# Side-chain changes in a minibinder against TsaE

The target is the tRNA threonylcarbamoyladenosine biosynthesis protein TsaE from *Brachyspira*.

Target sequence: MKKNIFTKKSNIENIEEIASFLCDTLKNGDLIIMKGNLGFGKTTFVRIFAKLLKSDDIVSSPSFTLINEYDIILKNEETILRHVDLYRLSSEDELNNIGFKDKIKERGITMIEWGDKFESYFDKPYYELEIEMLENEEKSRLYRINLIQ

Starting minibinder sequence: MKVTLEELREFAKKFKKVLLYLRDEDGILIPIKDRKGELVNPEKFSDELIQEAYETLKIIEKEQKQ

Computed backbone of the complex, before any changes:
Amino acid sequence: MKKNIFTKKSNIENIEEIASFLCDTLKNGDLIIMKGNLGFGKTTFVRIFAKLLKSDDIVSSPSFTLINEYDIILKNEETILRHVDLYRLSSEDELNNIGFKDKIKERGITMIEWGDKFESYFDKPYYELEIEMLENEEKSRLYRINLIQ
Amino acid sequence: MKVTLEELREFAKKFKKVLLYLRDEDGILIPIKDRKGELVNPEKFSDELIQEAYETLKIIEKEQKQ
Repeated sequence: MKKNIFTKKSNIENIEEIASFLCDTLKNGDLIIMKGNLGFGKTTFVRIFAKLLKSDDIVSSPSFTLINEYDIILKNEETILRHVDLYRLSSEDELNNIGFKDKIKERGITMIEWGDKFESYFDKPYYELEIEMLENEEKSRLYRINLIQ
Repeated sequence: MKVTLEELREFAKKFKKVLLYLRDEDGILIPIKDRKGELVNPEKFSDELIQEAYETLKIIEKEQKQ
């Protein structure tokens, strides 16, 4: 079951309200699947989000690595943001071979770019962050957060 | 220029919190470097895999300087 729990139009570089909602909602062990085509601002969102959560780490796309980790503070607790990009993967078998399901259940929160390629792989509940480009608005995006149960 | 395993090992230590995975010669995705910068089962790396890992880390280093 998919339930929209937050919707906001915002500038791609000004996501404080969306980030604040996520900070209030997320707990260690939570998973966020990020949806949006190339250029919609997924990595930019992660960069700004990590900075708002007091990370001093440099955020870059994990497209070459698979997984980058950043130190963050969530609800006054030190934890990690696990930043994943599944673009290069072609099957759920590859995820199983590297123990990915156990990895995302470790302490921290996990944000996955291109995770919608393998939606049936992930255990519910999890969150979905949709980023949509708005017609005739170059830097504006529509952000939707959905709870998948 | 051919990078040795020890050169890769020393270079990899610069990359904390980056979990690197590459495909081996059989096309199987395997872990290369853990979050602490240590290589994973490096005795199994082919010379080609060593070169690819080094070149990938160079790309990551360049992106992190932006």

All structures and effects on binding described here are computed, and none has been tested experimentally.

## 1. Position 17

In the variant with arginine in place of the binder's Lys17, predicted recognition of the target is poorer. This loop lysine forms salt bridges with target Asp57 and Asp71. Arginine keeps the Asp71 bridge and the backbone hydrogen bond to target Glu69 but loses Asp57, suggesting that the placement of the charge matters. The starting design remains the parent, the best design so far, on which the next variant is built.

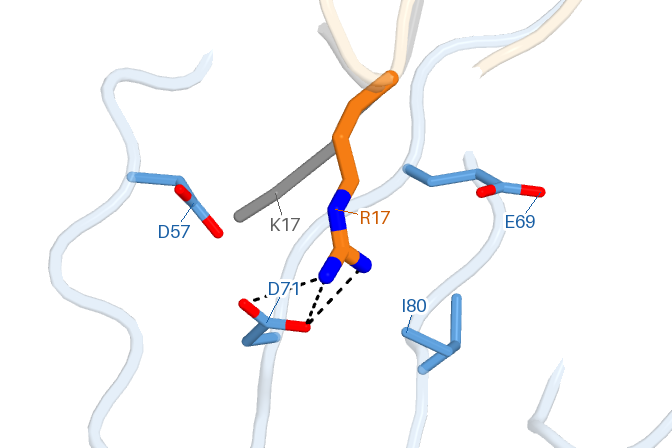
Arginine in place of Lys17, with the old side chain gray, the new one orange, and target Asp57, Glu69 and Asp71 blue. Throughout, dashed lines are the polar contacts of just the one model drawn; the text goes by what most predictions agree on, which may be fewer bonds.

## 2. Positions 19 and 22

With phenylalanine in place of both Leu19 and Leu22, predicted binding goes down. In the binder's first strand, Leu19 lies against target Ile67 and Glu69, while Leu22 only grazes target Arg88. The variant cannot be placed reliably on the target. The larger rings may fit poorly, but neither can be blamed individually.

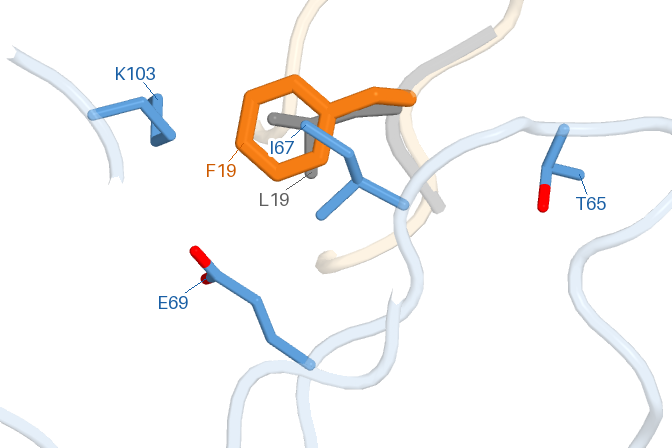
Phenylalanine in place of Leu19, near target Ile67, Glu69 and Lys103.

## 3. Positions 17 and 21

Modelling leucine in place of Lys17 and phenylalanine in place of Tyr21 suggests poorer binding. The parent's Tyr21, in the first strand, rests on target Leu66 and Ile98 and has hydrogen bonds involving backbone atoms with target Thr65 and Arg88. Phenylalanine retains the ring without its hydroxyl, whereas leucine cannot form the lysine's salt bridges. Lost charge is a plausible cause, though no dependable complex is available to show it.

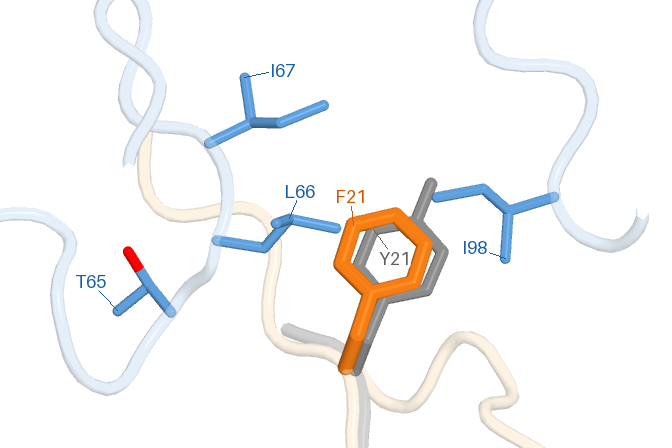
Phenylalanine in place of Tyr21, with target Thr65, Leu66, Ile67 and Ile98.

## 4. Position 19

The change is asparagine in place of Leu19, and its computed effect is to destabilize binding. Asparagine preserves both packing and the backbone hydrogen bond with target Ile67, but neither it nor binder Lys17 now packs against target Glu69. New packing of binder Tyr21 on Ile67 and binder Arg35 on Glu69 does not compensate. Leucine probably covers the nonpolar stem of the glutamate better than a polar amide can.

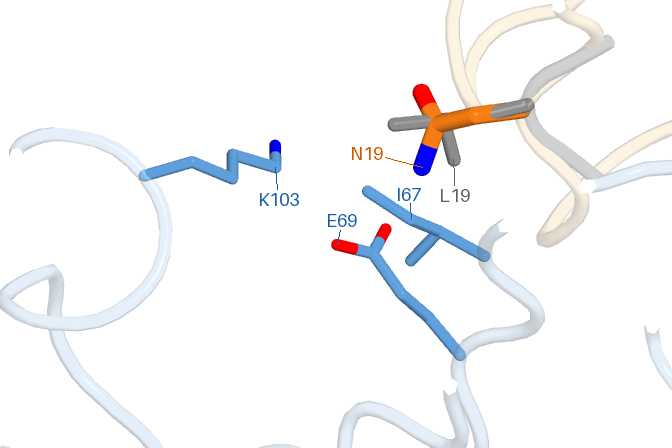
Asparagine in place of Leu19, beside target Ile67, Glu69 and Lys103.

## 5. Positions 21, 35 and 59

Against the parent, a variant with aspartate in place of both Tyr21 and Ile59 and lysine in place of Arg35 is predicted to be far worse. The parent's Ile59, in the second helix, touches target Phe64, and its loop residue Arg35 pairs with target Glu69 and Glu106. The variant's position is uncertain. Putting carboxylates where Tyr21 and Ile59 met hydrophobic surfaces is probably costly, although the lysine may contribute.

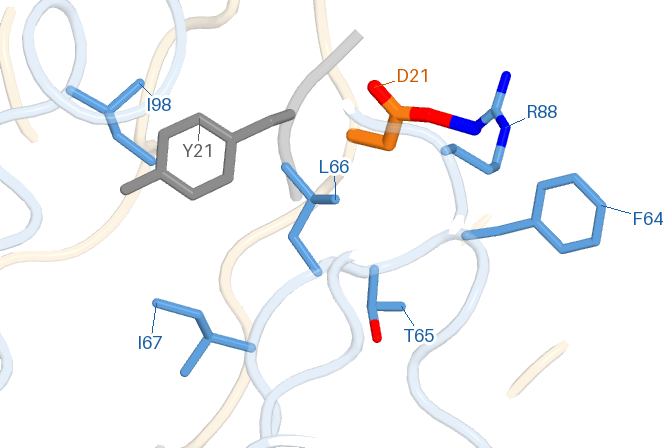
Aspartate in place of Tyr21, with target Thr65, Leu66, Arg88 and Ile98.

## 6. Positions 17, 19 and 35

Arginine in place of Lys17, asparagine in place of Leu19 and glutamate in place of Arg35 together yield a binder predicted to be looser. Position 17 loses target Asp57, and both 17 and 19 stop packing against target Glu69. Binder Glu35 sets a negative charge near Glu69, where arginine had made a salt bridge, and binder Tyr21 loses its hydrogen bond to target Arg88. This acidic patch appears less well complemented overall.

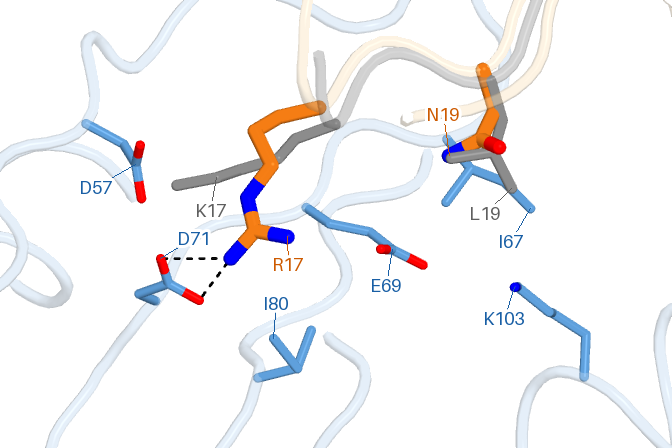
Arginine in place of Lys17 and asparagine in place of Leu19, with target Asp57, Ile67, Glu69 and Asp71.

## 7. Positions 17 and 19

In the variant with glycine in place of Lys17 and serine in place of Leu19, modelled recognition is poorer. Backbone hydrogen bonds to target Glu69 and Ile67 survive, but both aspartate salt bridges disappear, as does these positions' packing on Glu69. Binder Tyr21 trades its bond to target Arg88 for contact with Ile67, and binder Arg35 settles against Glu69. Backbone pairing seems unable to make up for the missing side chains.

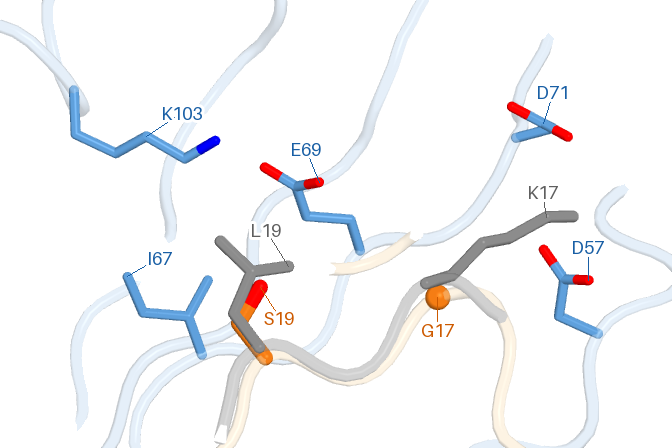
Glycine in place of Lys17 and serine in place of Leu19, near target Asp57, Ile67, Glu69 and Asp71.

## 8. Positions 18, 31 and 59

With glutamine in place of Val18, alanine in place of Pro31 and lysine in place of Ile59, predicted binding goes up. Valine lay against target Thr65, whereas glutamine only brushes target Thr65, Ile67 and Asn68. Lysine maintains the contact with target Phe64, presumably through its methylene groups. Position 31 has no persistent target contact before or after, though alanine may suit the second strand better than proline. The contacts do not explain the gain, and all three changes pass into the new parent.

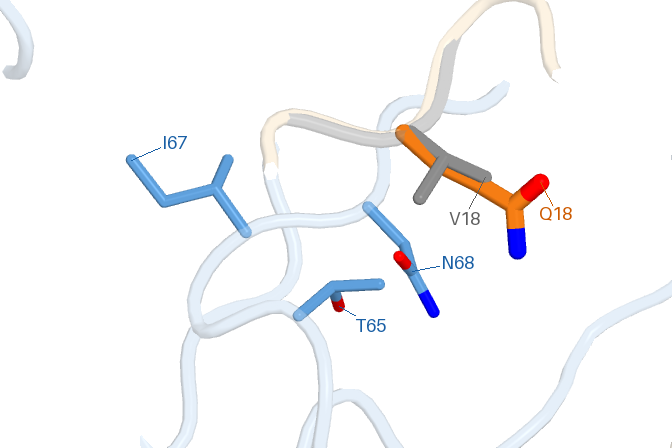
Glutamine in place of Val18, beside target Thr65, Ile67 and Asn68.

## 9. Positions 29 and 35

Modelling glutamate in place of Leu29 and lysine in place of Arg35 suggests much poorer binding. In the parent, Leu29 reaches from the second strand to target Leu89 and Ile98, and Arg35 pairs with target Glu69. No reliable arrangement emerges for the variant. Burying a charge in that hydrophobic patch is a likely penalty, but Lys35 also featured in the large loss of variant 5 and may share responsibility.

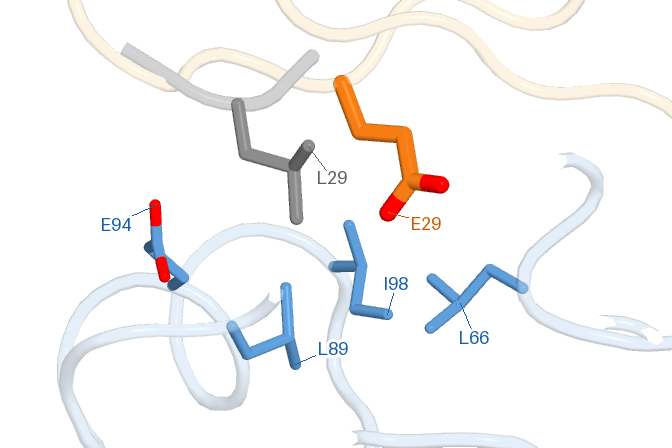
Glutamate in place of Leu29, with target Leu66, Leu89, Glu94 and Ile98.

## 10. Positions 17, 19 and 59

The changes are arginine in place of Lys17, threonine in place of Leu19 and glutamate in place of Lys59, and their computed effect on binding is strongly destabilizing. Here arginine does reach both target aspartates, but it no longer packs against target Glu69. Threonine keeps only the backbone bond to target Ile67. Glutamate still touches target Phe64, where binder Thr56 gains contact and binder Glu63 loses it. Reduced packing along the strand may matter, although no change is isolated.

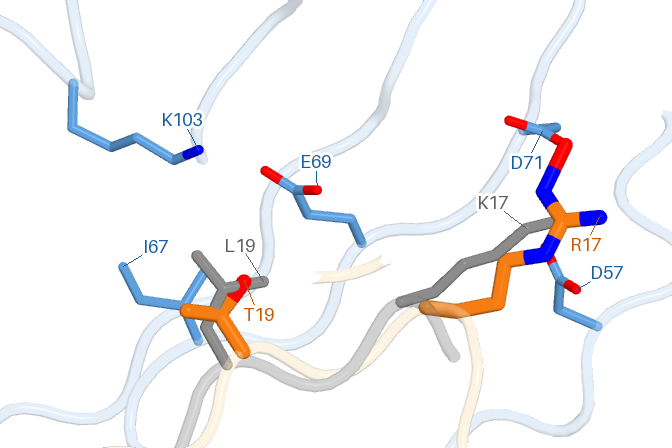
Arginine in place of Lys17 and threonine in place of Leu19, with target Asp57, Ile67, Glu69 and Asp71.

## 11. Positions 18 and 19

Relative to the parent, a variant with isoleucine in place of Gln18 and phenylalanine in place of Leu19 is predicted to be worse. Isoleucine sits against target Thr65 and Asn68, which glutamine only skimmed. Phenylalanine keeps leucine's contacts and adds target Lys103, while binder Ile60 loses target Phe64. Extra bulk on the strand might disturb the seating of the helix, so added contacts need not improve a design.

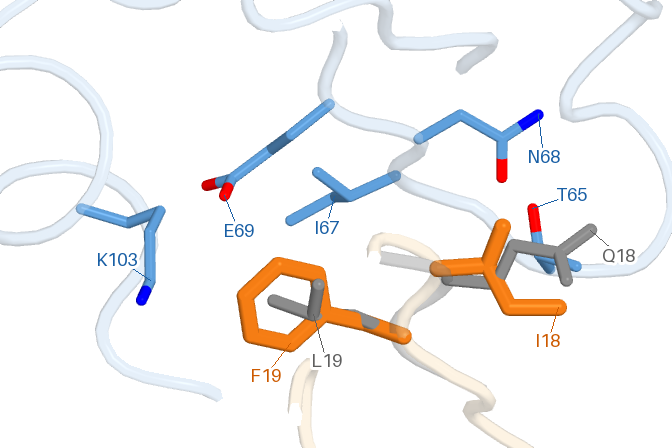
Isoleucine in place of Gln18 and phenylalanine in place of Leu19, near target Thr65, Ile67, Asn68, Glu69 and Lys103.

## 12. Positions 12 and 24

Serine in place of Ala12 and asparagine in place of Asp24 yield a binder predicted to be tighter. Position 12 lies in the first helix and position 24 in the first strand, and neither makes lasting contact with the target in either form. Removing a negative charge might help near an acidic site, but the contacts offer no explanation. Both changes are carried forward.

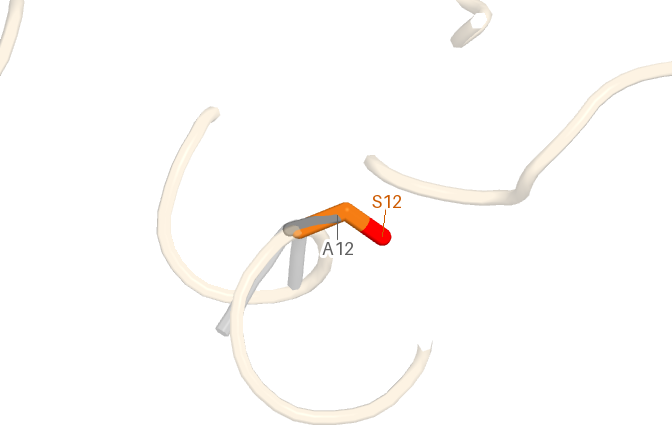
Serine in place of Ala12, with no target residue near enough to draw.

## 13. Position 33

In the variant with methionine in place of Lys33, predicted recognition of the target is better. Neither side chain at this second-strand position engages the target consistently. The gain belongs to this single change, but its cause is unclear and may lie within the binder's own fold. This variant becomes the parent.

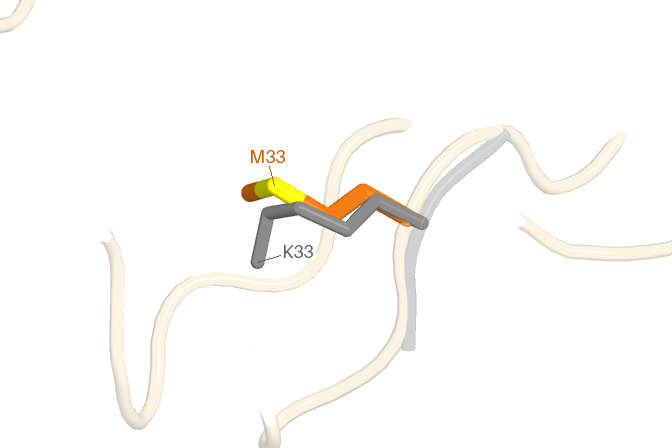
Methionine in place of Lys33, with no target residue close enough to appear.

## 14. Position 23

With histidine in place of Arg23, predicted binding falls sharply. From the first strand, the arginine donates a hydrogen bond to the backbone of target Arg88 and forms a salt bridge with target Glu94. Histidine is shorter and mostly neutral, so it probably cannot serve both roles, although the variant's placement is too uncertain to confirm this.

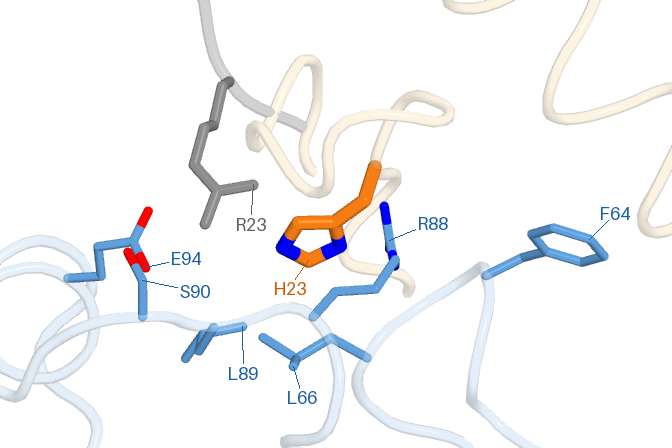
Histidine in place of Arg23, laid onto the parent's pose, with target Arg88, Leu89, Ser90 and Glu94.

## 15. Positions 17 and 19

Modelling glycine in place of Lys17 and serine in place of Leu19 on the current parent suggests far poorer binding. These changes again remove the side chains that pair with target Asp57 and Asp71 and cover target Ile67 and Glu69. Unlike variant 7, this one has no well-defined bound position. The intervening gains apparently leave the binder still dependent on this pair.

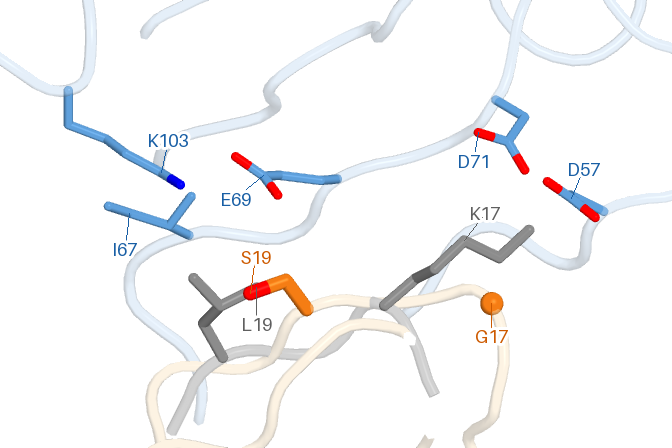
Glycine in place of Lys17 and serine in place of Leu19, beside target Asp57, Ile67, Glu69 and Asp71.

## 16. Position 21

The change is valine in place of Tyr21, and it is computed to destabilize binding greatly. Valine retains the backbone bond to target Thr65 and still meets target Leu66 and Ile98. It loses the tyrosine's contact with target Ile67, however, and binder Leu19 comes away from target Glu69. The small branched side chain probably underfills a surface that the ring spans.

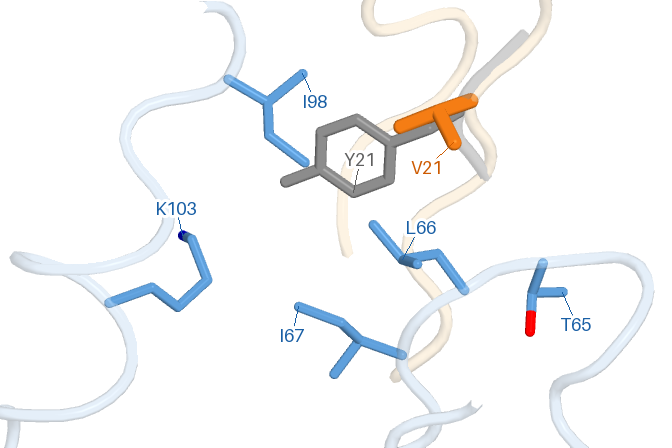
Valine in place of Tyr21, with target Thr65, Leu66, Ile67 and Ile98.

## 17. Position 20

Compared with the parent, the variant with tryptophan in place of Leu20 is predicted to be far worse. This first-strand leucine scarcely meets target Phe64 and Thr65. Tryptophan hydrogen-bonds to the Phe64 backbone and rests on Thr65, and binder Lys17 gains packing on target Asp57. However, binder Tyr21 loses target Ile67 and binder Leu29 loses target Leu89. The bulky indole seems to gain its contacts at the expense of more valuable hydrophobic ones.

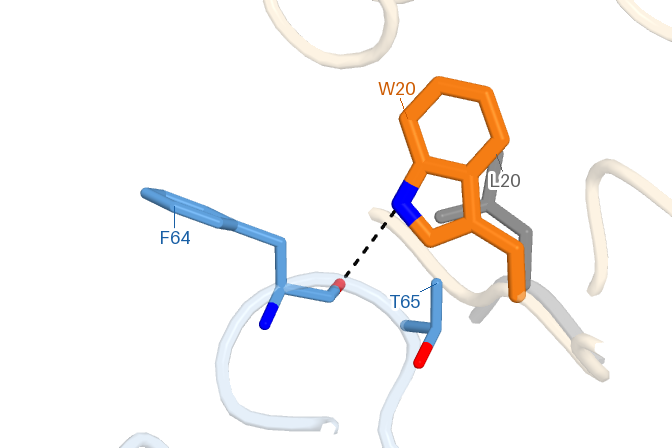
Tryptophan in place of Leu20, beside target Phe64 and Thr65.

## 18. Positions 17 and 28

Tyrosine in place of Lys17 and lysine in place of Ile28 yield a binder predicted to be much looser. Tyrosine lies against target Asp57 and Glu69 and hydrogen-bonds to target Asp71, but forms no salt bridge. Position 28, in the second strand, only grazes target Asn97 either way. Binder Gln18 gains a hydrogen bond to target Ser60, while binder Glu63 leaves target Phe64. Lost charge pairing is the likeliest cause, though Lys28 may contribute, and the parent is retained.

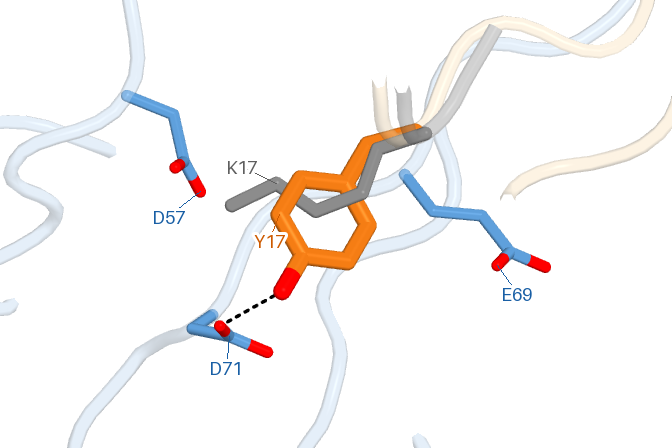
Tyrosine in place of Lys17, with target Asp57, Glu69 and Asp71.

## The resulting design and the target's preferences

The best design is variant 13, predicted to bind far better than the start. It carries the new residues Ser12, Gln18, Asn24, Ala31, Met33 and Lys59, and its interface is modelled with confidence.

Final sequence: MKVTLEELREFSKKFKKQLLYLRNEDGILIAIMDRKGELVNPEKFSDELIQEAYETLKKIEKEQKQ

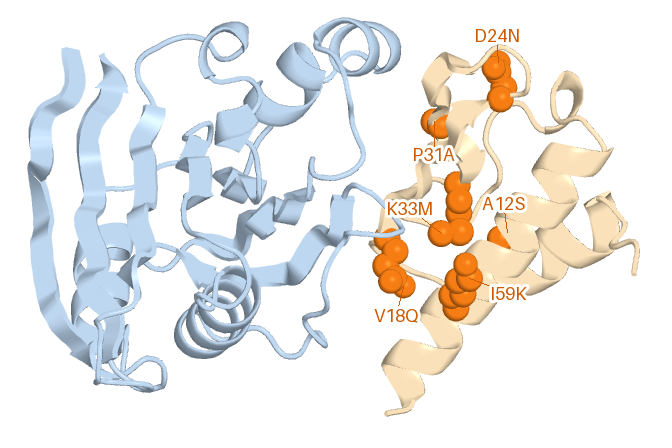
The whole final complex, with the target pale blue, the binder pale orange and side chains that differ from the start as orange spheres.

The predictions favor a binder whose backbone at positions 17, 19 and 21 pairs with target Glu69, Ile67 and Thr65. Along this stretch, they prefer lysine at 17 for target Asp57 and Asp71, a medium aliphatic leucine at 19 for Ile67 and Glu69, and a large aromatic tyrosine at 21 for target Leu66, Ile67 and Ile98. Arginine at 23 is favored for target Glu94 and the Arg88 backbone.

Evidence from combined changes also supports hydrophobic Leu29 against target Leu89 and Ile98, and positive Arg35 near target Glu69. Binder Lys59, Ile60 and Glu63 cover target Phe64, probably through their aliphatic portions.

The predictions disfavor replacing Lys17 or Arg23, shrinking positions 19 or 21, adding bulky rings at 19 or 20 and, less certainly, introducing acids at 21, 29, 35 or 59. They favor keeping the central side chains intact while changing the margins of the interface and positions beyond it.